The target is a DUF4332 domain-containing protein from Geminocystaceae, and the sequence here may be just one domain of it. Its site combines helices and loops and is approached by a 77-residue minibinder with three helices.

Target sequence: MTRFVIKIENLPGISNQDIQILNNAKIFTNLDLLNQGYEKNKRILLAQKISINIRQLSKWIALADLAGVKSVNSQYCGLLLHAGIASLESLSQAKAPSLQRQILRLQVATLKRRDLCPSVSLIQQWITEAQKLVRL

Starting binder: MSEKFLRAFRRIFRMMLREVEKMGNAKKIAKFRYFAFDHLWDFLQVAKEKNYEKTLKKFAKELPKTFKEFFKELMKQ

Backbone model:
């Protein structure tokens, strides 16, 4: 099983201007972003090189990492980030019922919308796929 | 203040989401939901920190403009 590859413009939370900044740095896919910025020291250098706040870059890297899980992709990576899952490794260690409750509490209760509450079975699929990717 | 902010945020969110849903594009809907919740999330994180009261007031005051600018950008795609 290999990471799902998507173009940076398909990730949520990156403006058109920032997409152009990333493209100019030869970052076109989620894998490119991870290669250049997943490791903390490289991330600091990348943030300085492209003049992007490291807090913002860290969010993009988390989205890029999570979107590499095919069943998560661009549709659910943002939901996971806001639920407190910021990496493939953290997703692989999650428990599906607990993660579902966190999603319900934070997003449904706060926004009074049920539109992003996935089933436990779908969340378990995310976790299982993440576990396979962490093992390579 | 935070309850008044949350009520205003929910009104803007629901109104804008309805407009985005008319586009019938799942990726644009997901991008808008992330944008809206990420702004709410940032507000809630700043609200946990001490001595950020002025920042929170500025953030809440600029919220309608920020949503309008994002929606305009989303329509270009």

The site spans target residues E9 to I19, K59 and L63, S74 to H82, and L106 to L116. All structures and binding changes here are computed, not measured. Each variant is built on, and compared with, the incumbent, meaning the best design so far.

## Variant 1: positions 17, 26 and 27

The changes are L17→M, A26→P and K27→V. Binder L17 grazes target R113 and D115, K27 grazes target N10, and A26 has no steady partner. The model suggests that the trio leaves affinity far higher than before, and it becomes the incumbent.

V27 now rests against target N10, while M17 and P26 add no firm contact. A snugger fit at N10 may help, as may proline near the start of helix 2, but the credit cannot be divided.

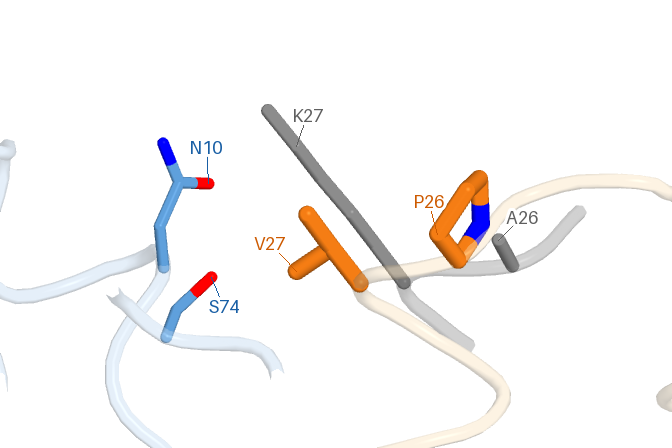
K27→V and A26→P near target N10 and S74, with old side chains gray, new ones orange and target residues blue. These views use one predicted model apiece and draw its polar contacts as dashes; some don't hold up in repeat predictions, and the text doesn't count them.

## Variant 2: positions 27, 34 and 38

This variant combines V27→Y, Y34→L and D38→L. Binder V27 meets target N10, and Y34 lies among target P12, G13, L63, G78, L81 and H82. D38 forms a salt bridge with target K59 and a hydrogen bond with H82. The predicted consequence is greatly weakened binding.

No reliable pose emerges. Leucine can replace neither a broad ring nor a carboxylate, so either loss could be responsible, as could the added bulk at 27.

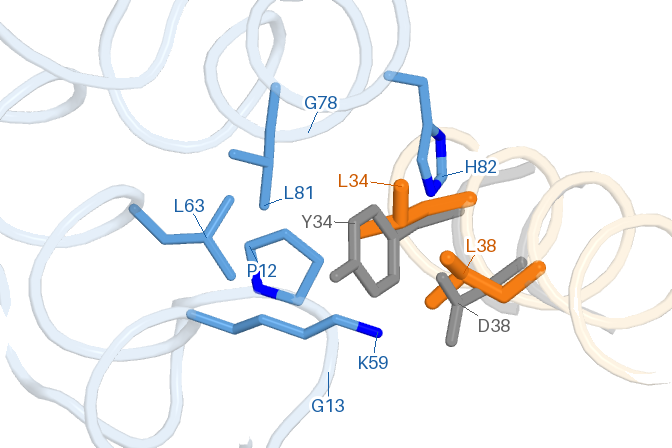
Y34→L and D38→L, overlaid on the earlier pose, near target P12, K59, L63 and H82.

## Variant 3: positions 10 and 73

Next come R10→I and E73→T. Binder R10 hydrogen-bonds to the backbone of target A109 and T110, beside the like-charged K112. E73 has a backbone hydrogen bond with target N16. In the model, this form performs on a par with the incumbent, which stays.

I10 still touches target K112, and T73 only brushes N16. The lost hydrogen bonds seem dispensable, or are perhaps offset by relief of charge repulsion.

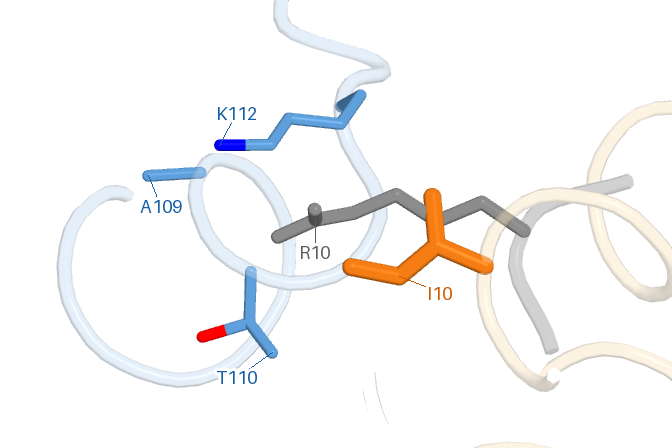
R10→I beside target A109, T110 and K112.

## Variant 4: positions 15 and 38

Here M15→K accompanies D38→E. Binder M15 has no lasting target contact, while D38 engages target K59 and H82. The pair is predicted to improve binding, and both changes carry forward.

E38 keeps the same partners, and K15 stays clear of the target. The longer acid may reach more comfortably, but the contacts do not explain the gain.

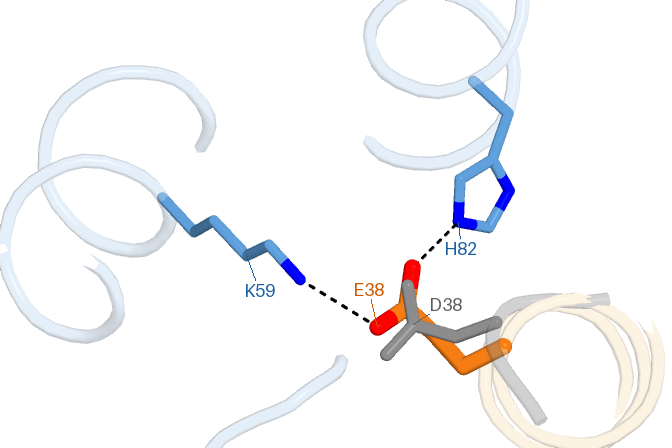
D38→E with target K59 and H82.

## Variant 5: positions 21 and 31

The changes are E21→D and K31→A. Binder E21 forms a salt bridge with target R113. K31 hydrogen-bonds to the backbone of target E9 and lies along N10 and P12. The model suggests that affinity ends up far lower.

The binder's placement becomes uncertain. Alanine lacks both lysine's long hydrocarbon stem and its amine, and aspartate may be too short for the bridge.

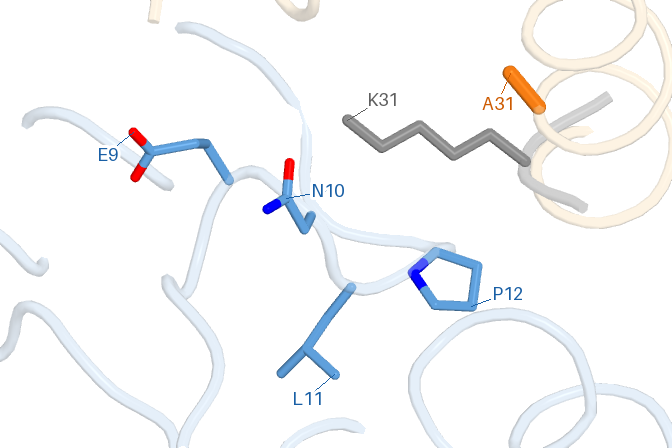
K31→A, overlaid on the earlier pose, beside target E9 to P12.

## Variant 6: positions 30 and 38

A30→W is paired with E38→L. Binder A30 sits against target Q75, and E38 holds target K59 and H82. The computed consequence is much weaker binding.

The model finds no dependable arrangement. Tryptophan may crowd a space suited to alanine, and leucine again removes the charge facing target K59.

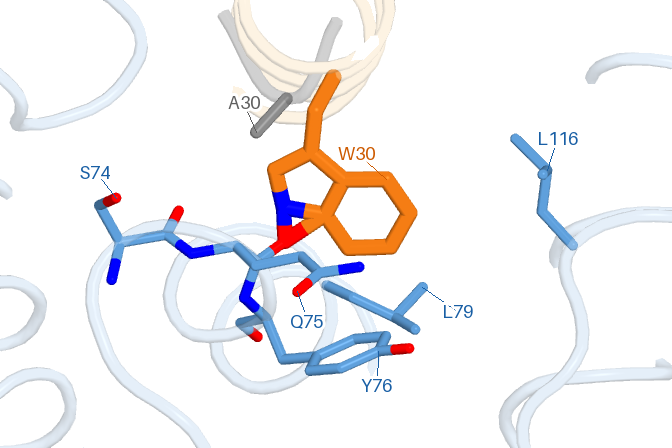
A30→W near target Q75, Y76, L79 and L116.

## Variant 7: positions 10 and 31

This variant carries R10→L and K31→L. Both original binder residues donate hydrogen bonds to the target backbone, R10 at A109 and T110, and K31 at E9. The form is predicted to perform far worse than the incumbent.

Its pose is unresolved. Since position 10 has tolerated isoleucine, suspicion falls on 31, where leucine offers hydrocarbon but no donor.

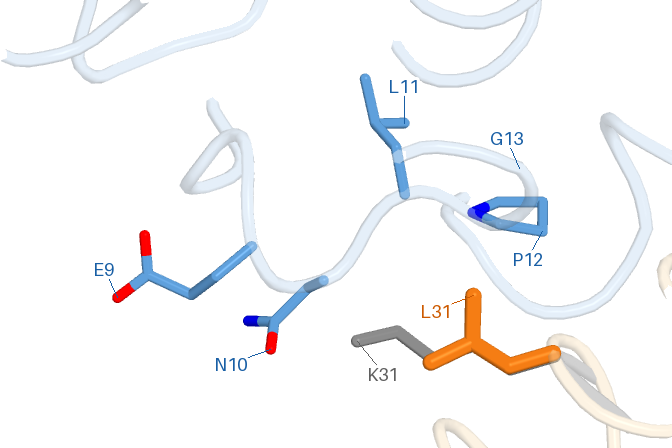
K31→L, overlaid on the earlier pose, beside target E9 to G13.

## Variant 8: positions 30 and 77

Now A30→P joins Q77→D. Binder A30 contacts target Q75, and the terminal Q77 hydrogen-bonds to target N16. Together they sharply weaken predicted binding.

No trustworthy complex results. Proline lacks a backbone amide hydrogen and may distort helix 2 at this position, though the aspartate could also contribute.

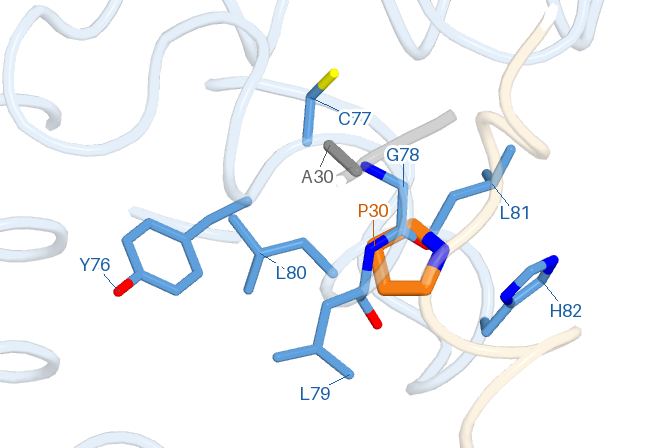
A30→P, overlaid on the earlier pose, near target Y76 to H82.

## Variant 9: positions 21 and 77

E21→D returns, with Q77→L. Binder E21 bridges to target R113, and Q77 bonds to target N16. The model suggests that the pair leaves affinity lower than before.

Both new residues merely skim their partners, while binder K31 gains a hydrogen bond to the backbone of target L11. The lost salt bridge is a plausible cost. Because a pose survives with D21, the collapse of variant 5 probably owes more to K31→A.

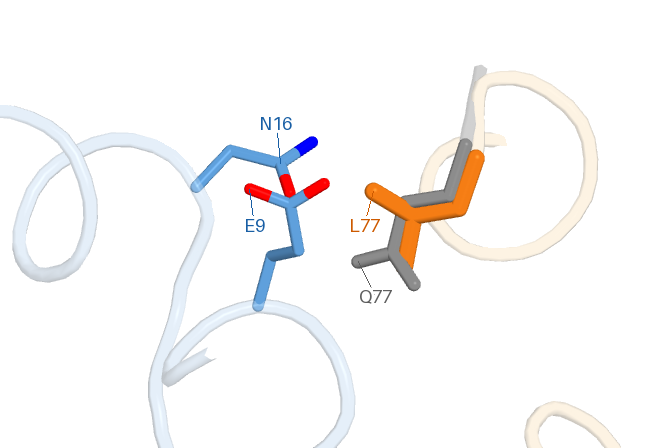
Q77→L near target E9 and N16.

## Variant 10: positions 27 and 38

The changes are V27→T and E38→W. Binder V27 leans on target N10, and E38 pairs with target K59 and H82. The expected consequence is severely weakened binding.

The model cannot settle on a pose. Threonine resembles valine in shape, so exchanging the acid for a bulky, neutral ring is the likelier cause.

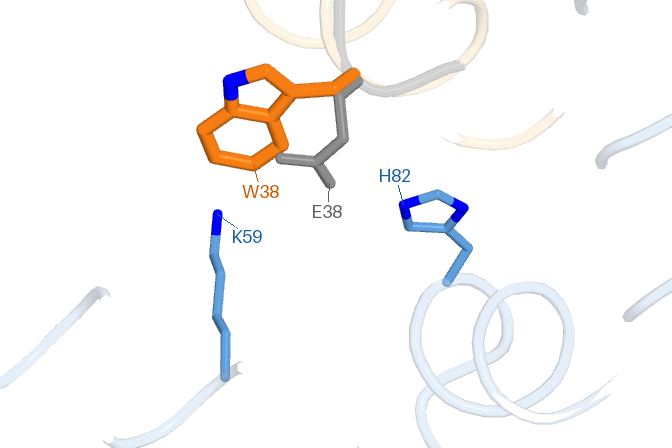
E38→W, overlaid on the earlier pose, with target K59 and H82.

## Variant 11: positions 13 and 73

Here F13→I comes with E73→N. Binder F13 rests on target L111, and E73 lightly touches target N16. This form is predicted to perform about as well as the incumbent and is not kept.

I13 makes scant contact with L111, and N73 leaves the interface. Binder L40 and W41 pick up target L111 and L106 respectively, which may compensate. Binder Q77 loses its bond to N16 without evident cost.

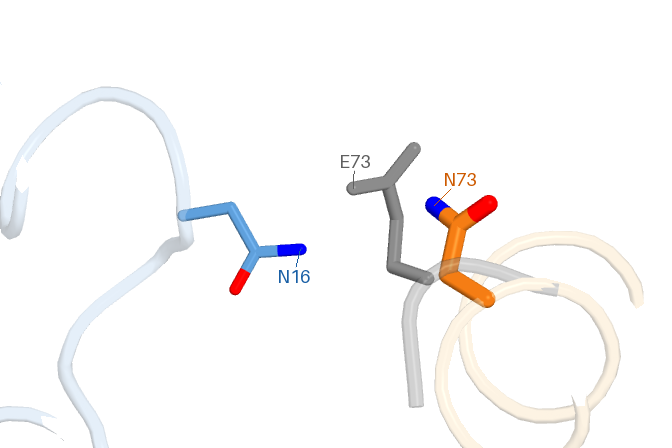
E73→N near target N16.

## Variant 12: positions 33 and 37

R33→F is combined with F37→L. Binder R33 lies against target L116, and F37 against target H82, L106 and T110. The changes greatly weaken modelled binding.

The docking is left in doubt. Leucine may underfill the space that F37 spans, or a rigid ring may fit poorly at 33.

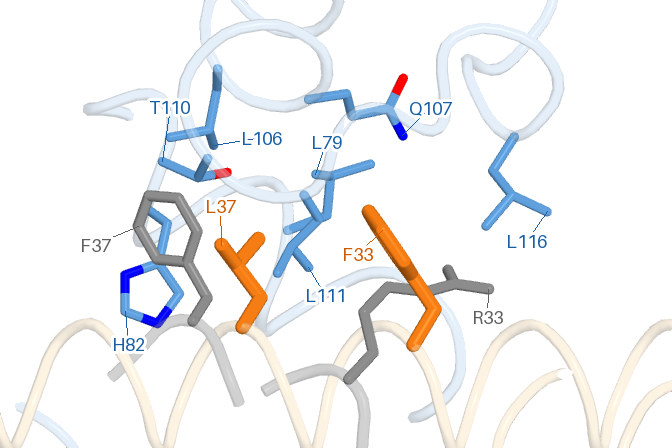
F37→L and R33→F among target L79, H82, L106, T110 and L116.

## Variant 13: positions 34 and 38

This variant makes Y34→R and E38→K. Binder Y34 covers target P12, G13, L63, G78 and H82, while E38 pairs with target K59 and H82. The model suggests that affinity falls far below the incumbent's.

No convincing pose remains. Arginine would bring charge into a largely nonpolar pocket, and lysine would probably repel target K59.

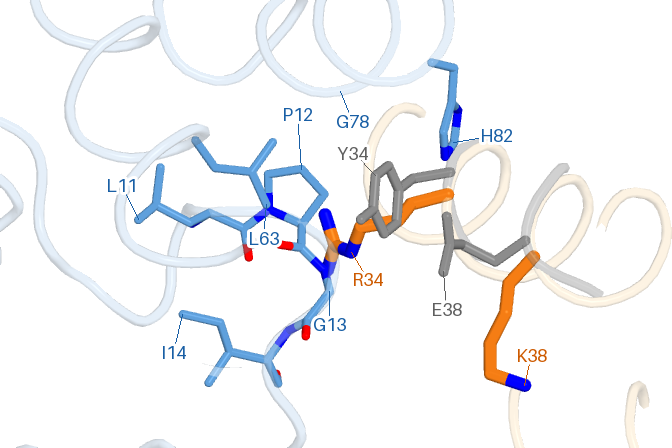
Y34→R and E38→K, overlaid on the earlier pose, near target P12, L63, G78 and H82.

## Variant 14: positions 9 and 13

Next are F9→L and F13→R. Both binder rings face target L111, F9 loosely and F13 closely. The predicted consequence is far weaker binding.

L9 loses touch, and R13 hydrogen-bonds to the backbone of target T110, while binder R10 loses its bonds to the target backbone. Isoleucine was tolerated at 13, so the likely problem is stripping nonpolar cover from target L111.

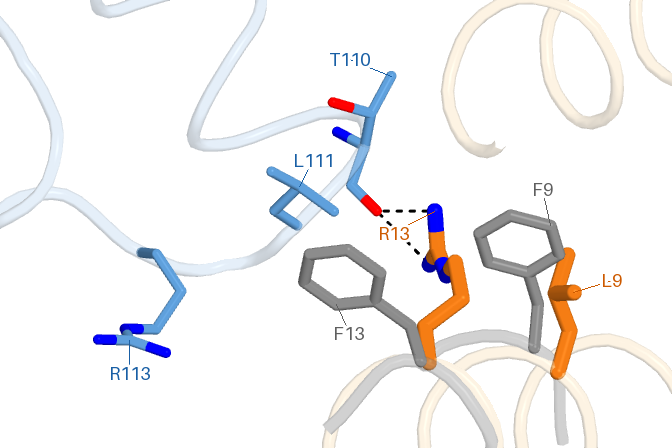
F13→R and F9→L near target T110, L111 and R113.

## Variant 15: positions 33 and 77

R33→I is paired with Q77→R. Binder R33 touches target L116, and Q77 hydrogen-bonds to target N16. The computed performance matches that of the incumbent, which remains.

I33 keeps the L116 contact, and R77 only brushes target E9 and N16. Neither original side chain appears essential, which points tentatively to F37→L in variant 12 and E21→D in variant 9.

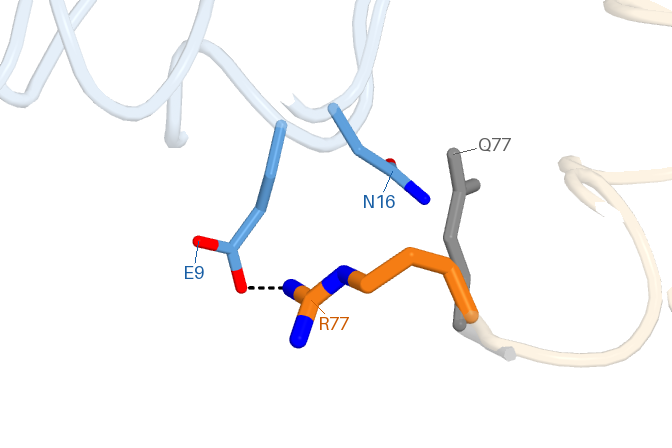
Q77→R near target E9 and N16.

## Variant 16: positions 60 and 73

The changes are A60→V and E73→Y. Binder A60 has no regular target partner, and E73 only grazes target N16. They improve predicted binding and give a new incumbent.

Y73 lies against N16 and hydrogen-bonds to it, while binder Q77 gives up its own bond and R33 leaves target L116. Tyrosine's reach and broad face may suit N16 better than threonine or asparagine do. V60 makes no target contact but could act through the fold.

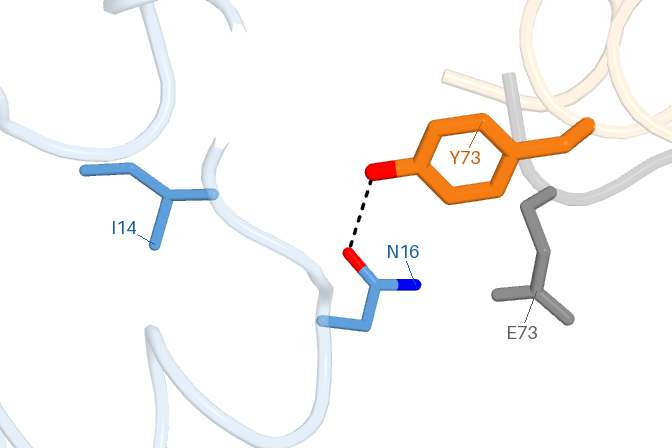
E73→Y beside target I14 and N16.

## Variant 17: positions 10 and 34

Here R10→L accompanies Y34→F. Binder R10 bonds to the backbone of target A109, near K112, and Y34 fills the pocket between target P12 and H82. The model suggests that the pair leaves affinity higher than before, and both changes are kept.

L10 settles against target T110, and binder R14 now bonds to that residue's backbone. F34 keeps the pocket contacts and adds target K59, while binder R33 engages target L79 and H82. Removing a hydroxyl may suit the nonpolar pocket, though neither change is isolated. The tolerance of L10 further implicates K31→L in variant 7.

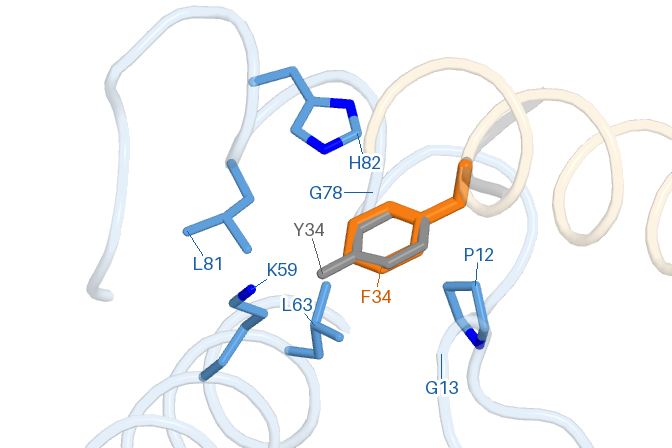
Y34→F among target P12, G13, K59, L63, G78, L81 and H82.

## What this target wants

The best design is variant 17, predicted to bind far better than the start, with a confidently modelled interface. It carries R10→L, M15→K, L17→M, A26→P, K27→V, Y34→F, D38→E, A60→V and E73→Y.

Final binder: MSEKFLRAFLRIFRKMMREVEKMGNPVKIAKFRFFAFEHLWDFLQVAKEKNYEKTLKKFVKELPKTFKEFFKYLMKQ

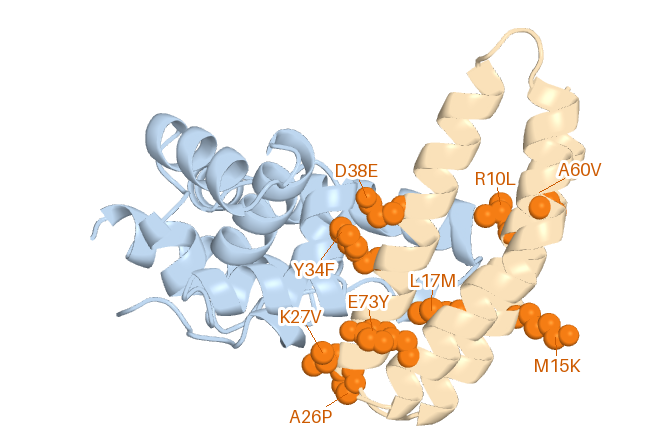
The final complex, with the target pale blue, the binder pale orange and side chains that differ from the start as orange spheres.

Because changes came in groups, individual preferences are inferences. The predictions favor an interface centered on binder helix 2: an aromatic ring at 34 in the pocket around target P12, L63 and H82, phenylalanine at 37 against target L106, and an acid at 38 for target K59 and H82. They also favor lysine at 31 for the target's E9 backbone, and alanine at 30 beside target Q75.

Around that core, they favor nonpolar side chains at binder 10 and 13 facing target T110 and L111, glutamate at 21 for target R113, and tyrosine at 73 for target N16. Binder positions 33 and 77 allow some variation.

The changes to avoid are those that accompany the largest predicted losses: removing the acid at 38, the amine at 31 or the rings at 34 and 37, putting tryptophan or proline at 30, and replacing the nonpolar cover of target L111 with charge.